Client: Which surface does my nanobody cover on its target, a bacterial DUF4258 domain-containing protein?

Target: MRFHYSKHLHEELDRRKISRKLLEQVLQGPEQKVPEVDNVTCYQSQVEIEGKPCLLRVMVNETVDPPVVVTVYRTSKISKYWRVP

Starting nanobody: EVQLLESGGGLVQPGGSLRLSCAASGFLVAEYSMYWVRQAPGKGPEWVSTIKPREGSTYYADSVKGRFTISRDNSKNTLYLQMNSLRAEDTAVYYCAKPGPYGTPNGTTYRGQGTLVTVSS

Modelled complex:
């Protein structure tokens, strides 16, 4: 699946030191997809960045084609966001 | 058919150790992220640990880091949780869990019946 990335997203990846390869891996195979407000879906996976476990959360607008990656961030608070049954 | 069967729970004193097992059938544990979750009396479910497919990177909730170890034995298709330095707050029913199909709105879909761990003096 192909995604559109905004110009400011590329700057955010650089600033937050999130590799484009890692973002693509999560987009093509997220461990969880969580519906958010305003037709945004969060693609999220547990990942390791610089040797540290965290959750990569990628906000995607799936209402357009190709879908648009709105923003991305990482968090150490896996328990806060990780969906459990 | 996916089935998960937890075992190894019991009554243990604070500071003690237990090893939980999760026998899996219907899929290969090495090919999926596998999870331990727990549910204490009167509380919602809490994620405990993850082991990733293949290379087996491990992740832990802050409340258990340094005390619990997730592992698997691919030849027995079994997931383990080694629990050391147990505390009263670790008292819960422990479940192993397998992710559902990609895109499932509820996240982790399959779990077993659970095994009870009681940590008490």
């Amino acid at each position: 699946m192909r995604f559109h990335y905004s110009k400011h997203l590329h700057e955010e990846l650089d600033r937050r030191k999130i590799s484009r390869k890692l973002l693509e891996q999560v987009l093509q195979g997220p461990e969880q997809k969580v519906p958010e407000v305003d037709n945004v879906t969060c693609y999220q996976s547990q990942v390791e960045i610089e040797g540290k476990p965290c959750l990569l959360r990628v906000m995607v607008n799936e209402t357009v084609d190709p879908p648009v990656v709105v923003t991305v961030y990482r968090t150490s608070k896996i328990s806060k966001y990780w969906r459990v049954p | 058919e996916v089935q998960l069967l937890e075992s190894g729970g019991g009554l243990v004193q604070p500071g003690g150790s237990l090893r939980l097992s999760c026998a899996a059938s219907g899929f290969l544990v090495a090919e999926y992220s596998m999870y331990w979750v727990r549910q204490a009396p009167g509380k919602g479910p809490e994620w405990v640990s993850t082991i990733k497919p293949r290379e087996g990177s491990t992740y832990y909730a802050d409340s258990v880091k340094g005390r619990f170890t997730i592992s698997r034995d691919n030849s027995k298709n079994t997931l383990y949780l080694q629990m050391n330095s147990l505390r009263a707050e670790d008292t819960a029913v422990y479940y192993c869990a397998k992710p559902g199909p990609y895109g499932t709105p509820n996240g982790t879909t399959y779990r077993g019946q659970g095994t009870l761990v009681t940590v008490s003096s």

Consultant: It covers a strand surface around target Glu31 and Gln46, a helical stretch at Ile78, and a loop bearing Trp82, Val84 and Pro85. Numbering runs sequentially along each chain, without an antibody scheme. All structures and outcomes here are predictions, so experiments might show something different.

Client: Tell me whether Y35F+T108M affects binding.

Consultant: It seems to: predicted binding weakens greatly against the starting design, our incumbent. Binder Tyr35 in CDR1 rests on target Trp82, and Thr108 in CDR3 on target Pro85. The variant has no reliable pose, so neither substitution can be singled out.

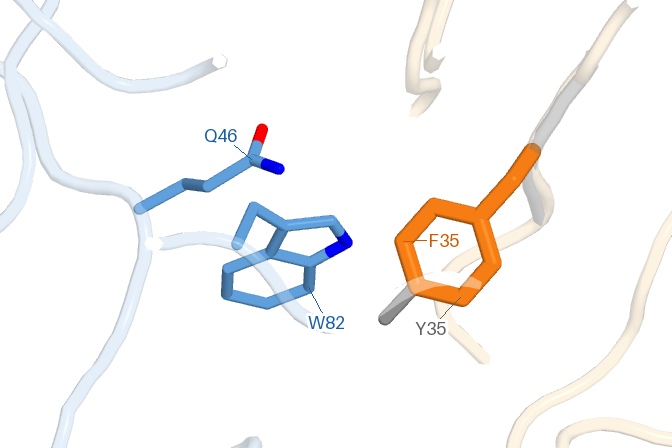
Y35F is overlaid on the incumbent's pose near target Gln46 and Trp82, with the old side chain gray, the new orange and target residues blue. Throughout, dashed lines are the polar contacts of just the one model drawn; a bond that most other predictions lack is treated as absent in the text.

Client: What is the expected outcome of G103M+T108I?

Consultant: Probably diminished binding. In CDR3, Gly103 grazes target Lys33, while methionine finds no lasting partner. The pose changes, and binder residue 108 leaves target Pro85 to lie against Gln46 with a backbone hydrogen bond, apparently a poorer arrangement.

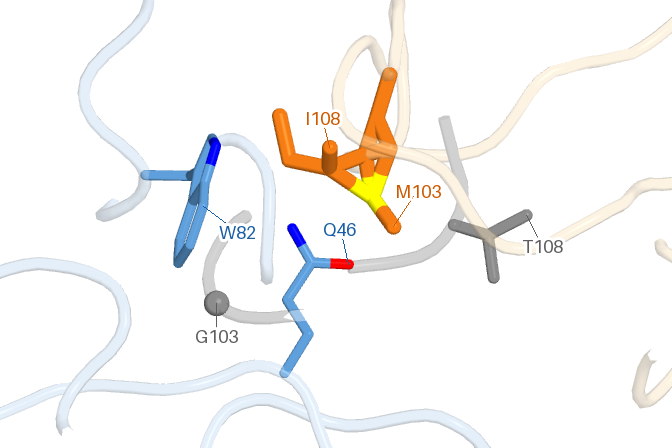
G103M+T108I appears near target Gln46 and Trp82, with the incumbent overlaid on the new pose.

Client: Does S33L+K52H bind more tightly than the incumbent?

Consultant: No, far less tightly by prediction, with no dependable pose. Ser33 in CDR1 hydrogen-bonds to target Glu31. Lys52 in CDR2 forms a salt bridge with that glutamate, lies along target Gln46 and bonds to its backbone. Leucine lacks a hydroxyl, and histidine is shorter than lysine and mostly neutral, so the carboxylate may lose its partners.

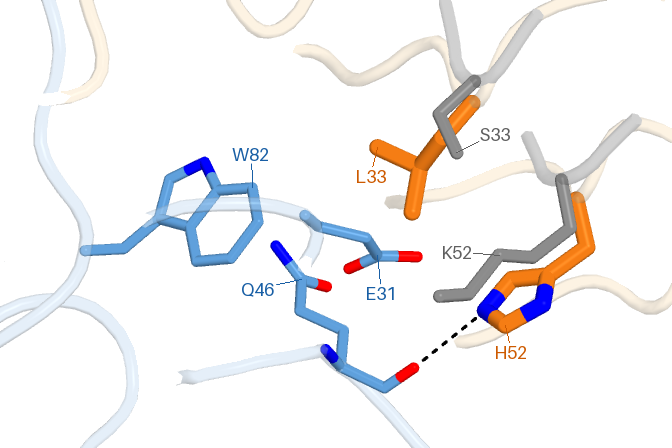
S33L+K52H is shown with target Glu31, Gln46 and Trp82.

Client: Does S33T+K52M make this a better binder?

Consultant: No, the prediction is a much worse one, lacking a settled pose. Threonine keeps a hydroxyl and methionine approximates lysine's length, so I suspect the missing charge opposite target Glu31, though the pair doesn't isolate it.

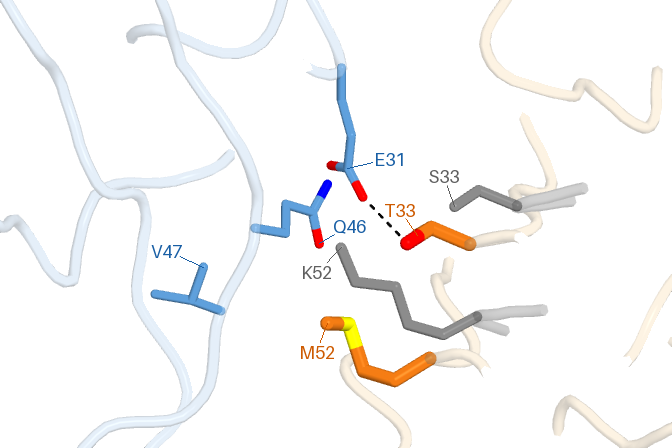
S33T+K52M is shown with target Glu31, Gln46 and Val47.

Client: Would Y102L+G107P bind less well than the incumbent?

Consultant: Yes, less well in the model, and its placement is uncertain. In CDR3, Tyr102 lies over target Gly29 and Pro30, while Gly107 brushes target Gln32 and Arg83. Leucine removes a flat ring, and proline may restrict the loop's shape.

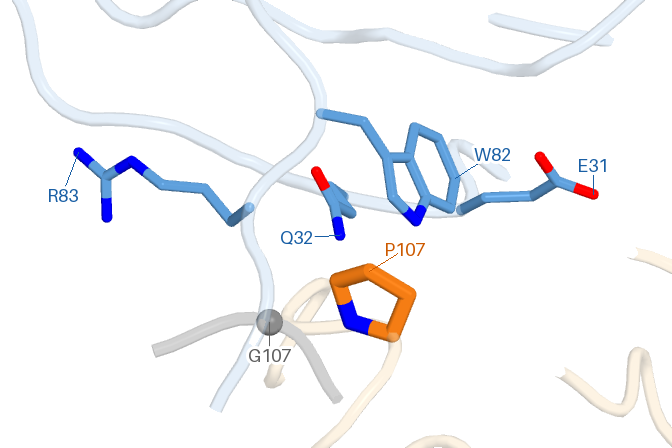
G107P is overlaid on the incumbent's pose near target Gln32 and Arg83.

Client: Tell me whether K52Y+Y59I affects binding.

Consultant: It seems to: computed binding falls sharply, and no clear pose emerges. Tyrosine cannot replace the lysine's salt bridge. Tyr59 in CDR2 spreads across target Gln46, Val47 and Pro53, which a smaller, branched isoleucine may cover poorly.

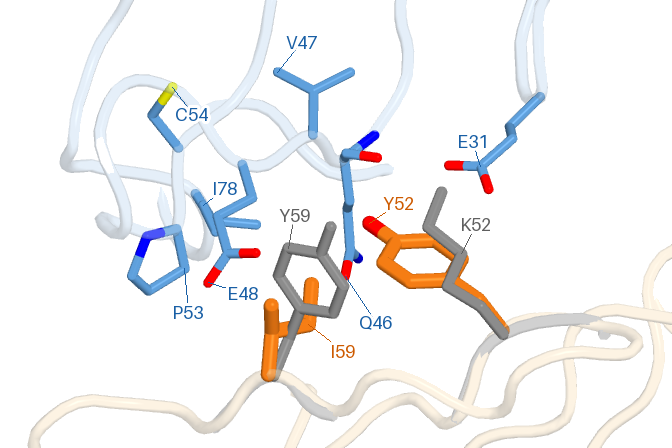
K52Y+Y59I is overlaid on the incumbent's pose near target Glu31, Gln46 and Pro53.

Client: What should I expect from Y35M+G107W?

Consultant: Probably greatly diminished binding, without a trustworthy pose. Methionine removes the binder's ring against target Trp82, while tryptophan adds bulk where glycine only skims the target. Lost packing or crowding could be responsible.

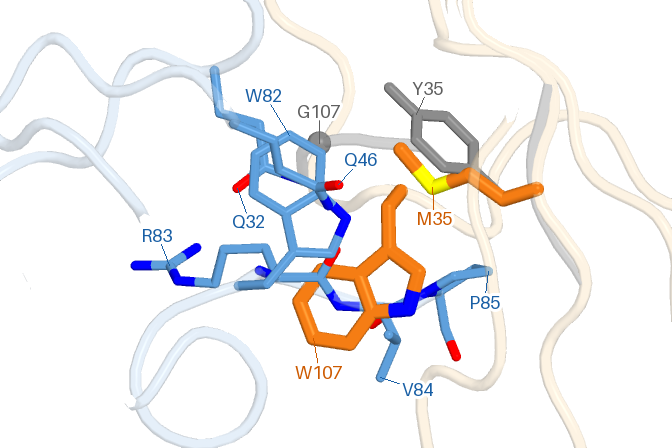
Y35M+G107W is overlaid on the incumbent's pose near target Gln32, Trp82 and Arg83.

Client: Does K52L+T108W bind more tightly than the incumbent?

Consultant: No, it is predicted to bind much less tightly, with its position unresolved. Leucine's side chain can neither pair with target Glu31 nor bond to the Gln46 backbone. Tryptophan may also fit badly where threonine meets target Pro85.

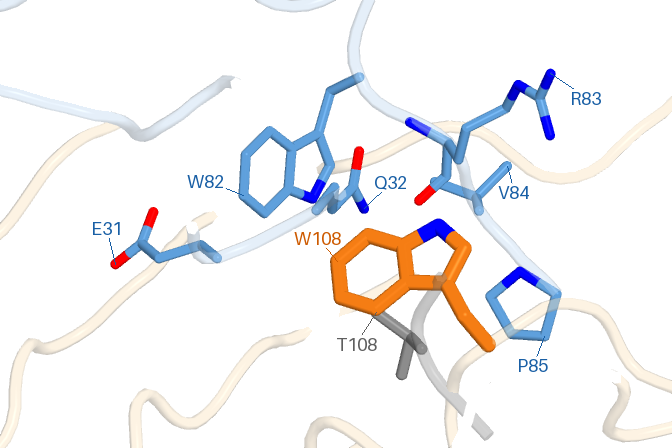
T108W is overlaid on the incumbent's pose near target Trp82 and Pro85.

Client: Does G103S+T108F make a better binder?

Consultant: No, a worse one, as modelled. Binder Ser103 holds no steady contact, and Phe108 sits against target Gln46 and Ile78 instead of Pro85. As with isoleucine, a larger hydrophobic residue at 108 accompanies an altered pose, though position 103 changes both times.

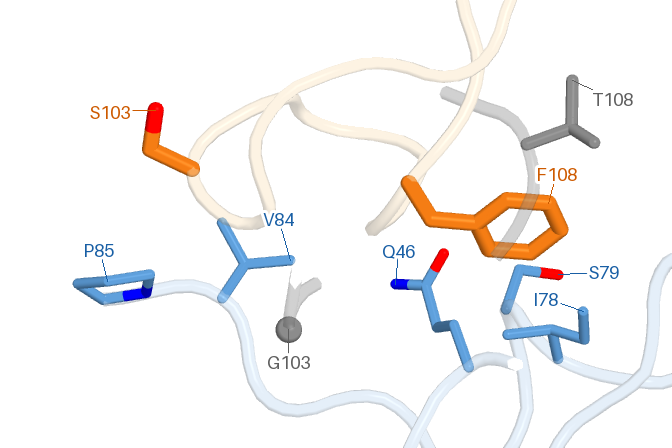
G103S+T108F appears near target Gln46 and Ile78, with the incumbent overlaid on the new pose.

Client: Would T50H+Y59I bind less well than the incumbent?

Consultant: Yes, far less well by prediction, with no convincing pose. Thr50 in CDR2 nestles against target Gln46 and hydrogen-bonds to it. Histidine may be too large there, while binder Tyr59's ring disappears from beside the same glutamine.

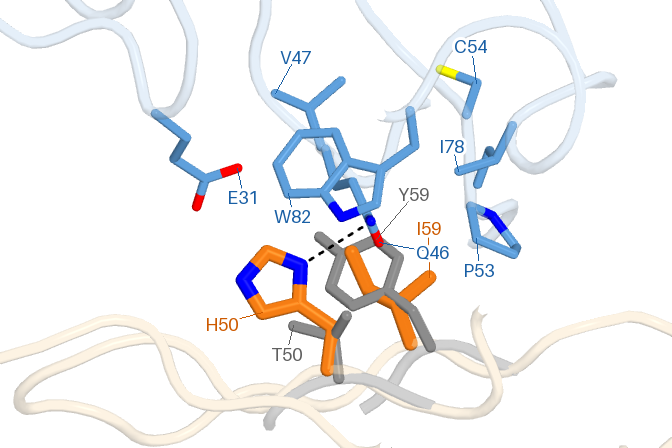
T50H+Y59I is shown with target Gln46, Val47 and Pro53.

Client: Tell me whether T50Y+Y102M affects binding.

Consultant: It seems to: modelled binding weakens severely, and the pose is unreliable. Tyrosine keeps a hydroxyl at binder position 50 but carries it much farther out, possibly crowding target Gln46. Methionine gives up the ring over target Gly29 and Pro30.

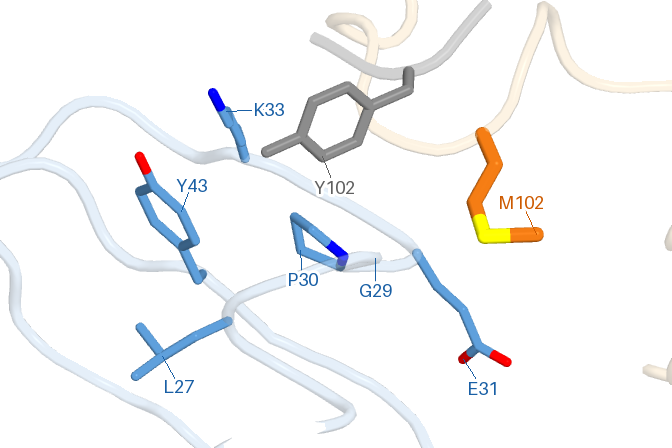
Y102M is shown with target Gly29, Pro30 and Glu31.

Client: What is the expected outcome of K52S+Y102E?

Consultant: Probably much weaker binding, with no definite placement. Serine is too short and uncharged to stand in for lysine, and the new glutamate might be repelled by target Glu31.

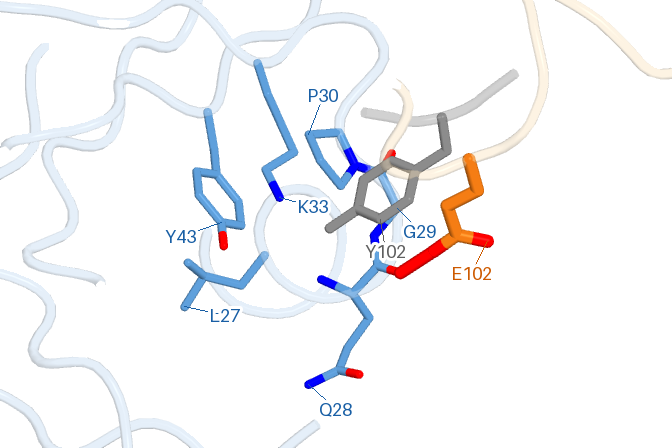
Y102E is shown with target Gly29, Pro30 and Lys33.

Client: Does S57N+T108S bind more tightly than the incumbent?

Consultant: Yes, more tightly by prediction, so both substitutions carry forward in a new incumbent. In CDR2, Ser57 has no stable contact, whereas Asn57 just reaches target Glu48. Binder Ser108 gives up threonine's packing against target Pro85. These contacts don't readily explain the gain.

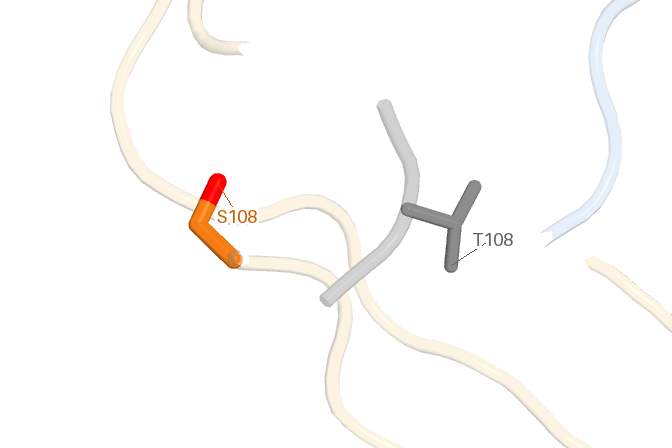
T108S is shown with the previous binder overlaid on the new pose and no target residue near enough to draw.

Client: Does T50F+Y59R make a better binder?

Consultant: No, the model gives a far worse one that it cannot place reliably. Phenylalanine removes the hydroxyl facing target Gln46 and adds bulk. Arginine puts a flexible, charged chain where a ring covers the target's nonpolar Val47 and Pro53. Either could hurt.

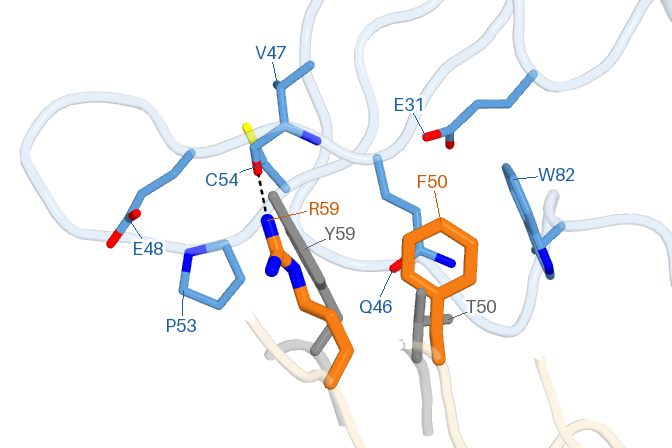
T50F+Y59R is shown with target Gln46, Val47 and Pro53.

Client: Would Y59N+Y102I bind less well than the incumbent?

Consultant: Yes, it is expected to bind far less well. Binder Asn59 hydrogen-bonds to target Gln46 and still meets Pro53, but loses tyrosine's packing against Gln46 and Val47. Binder Lys52 also stops resting on that glutamine. The incumbent's Tyr102 covers target Gly29 and Pro30 and bonds to the Gly29 backbone, whereas isoleucine merely grazes Pro30. The new hydrogen bond apparently cannot repay these losses.

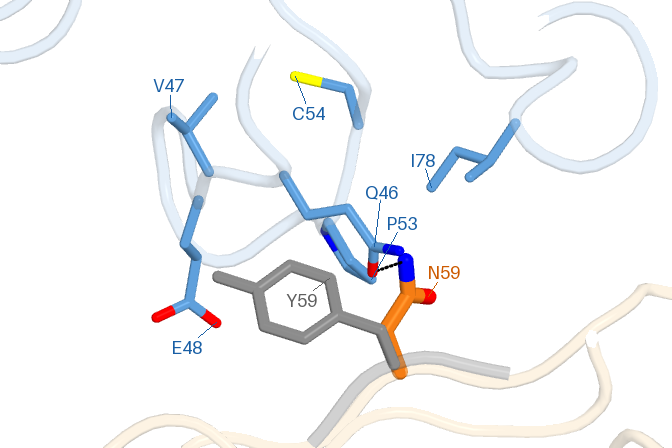
Y59N is shown with target Gln46, Val47 and Pro53.

Client: Tell me whether K52N+N106E affects binding.

Consultant: It seems to: predicted binding drops steeply, leaving no credible pose. Asparagine is polar but cannot form the salt bridge to target Glu31. Asn106 in CDR3 lightly touches target Gln32 and Arg83, and any attraction between glutamate and that arginine appears insufficient.

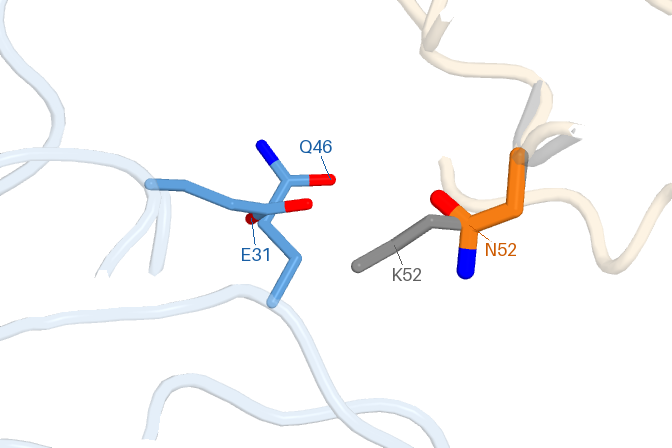
K52N is overlaid on the incumbent's pose near target Glu31 and Gln46.

Client: What should I expect from S33N+Y102R?

Consultant: Probably improved binding, making this the incumbent. Binder Ser33 only brushes target Glu31 in the preceding design, while Asn33 hydrogen-bonds to it, perhaps through longer reach. Binder Arg102 loses tyrosine's contacts with target Gly29 and Pro30 and gains no steady ones, and binder Trp47 comes off target Gln46 and Ser79. The hydrogen bond may outweigh those losses, but neither substitution is tested alone.

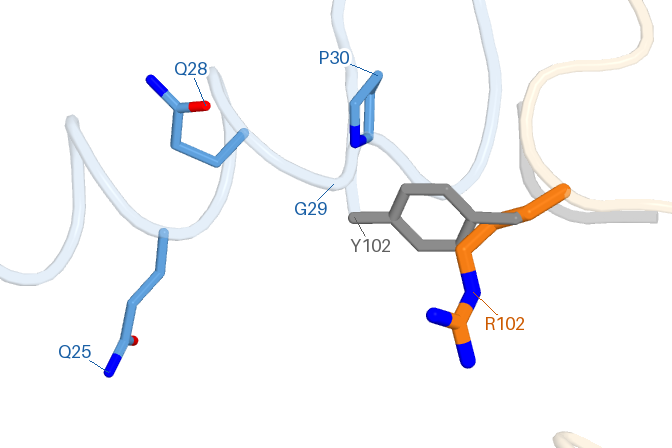
Y102R is shown with target Gln28, Gly29 and Pro30.

Client: Which design comes out best overall?

Consultant: The one carrying S33N+S57N+Y102R+T108S, predicted to bind far better than the start, with a confidently modelled interface.

Final nanobody: EVQLLESGGGLVQPGGSLRLSCAASGFLVAEYNMYWVRQAPGKGPEWVSTIKPREGNTYYADSVKGRFTISRDNSKNTLYLQMNSLRAEDTAVYYCAKPGPRGTPNGSTYRGQGTLVTVSS

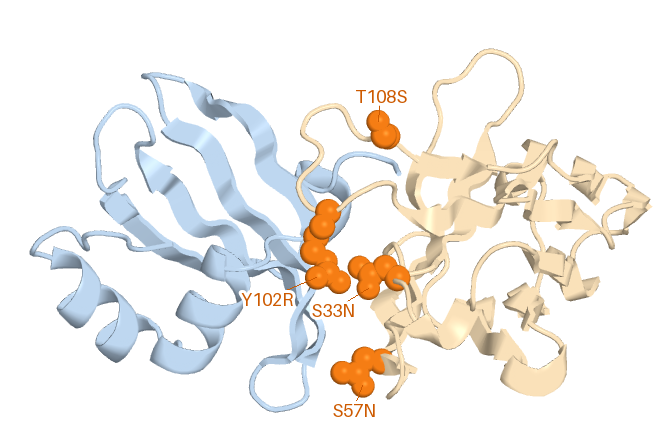
The whole complex shows the target pale blue and the binder pale orange, with side chains changed from the start as orange spheres.

Client: What does this target want from a binder?

Consultant: The predictions favor polar partners for target Glu31 and Gln46: a long, positive Lys52, a hydrogen-bonding Asn33 and a small, hydroxyl-bearing Thr50 on the binder. Beside them, binder Tyr59 supplies a broad ring across target Gln46, Val47 and Pro53.

The target's helix and loop take hydrophobic packing. Binder Trp47 meets target Ile78 and Trp82, binder Tyr35 meets target Trp82 and Pro85, and binder Thr109 also rests on that proline. Binder Val37 and Pro45 cover target Val84, though no variant alters the framework.

The predictions disfavor replacing the binder's Lys52, Tyr59 or Tyr35, putting rings at 50, or adding larger hydrophobic side chains at 108. Position 102 can do without its ring in at least one setting. Every variant pairs its substitutions, so each positional preference remains an inference.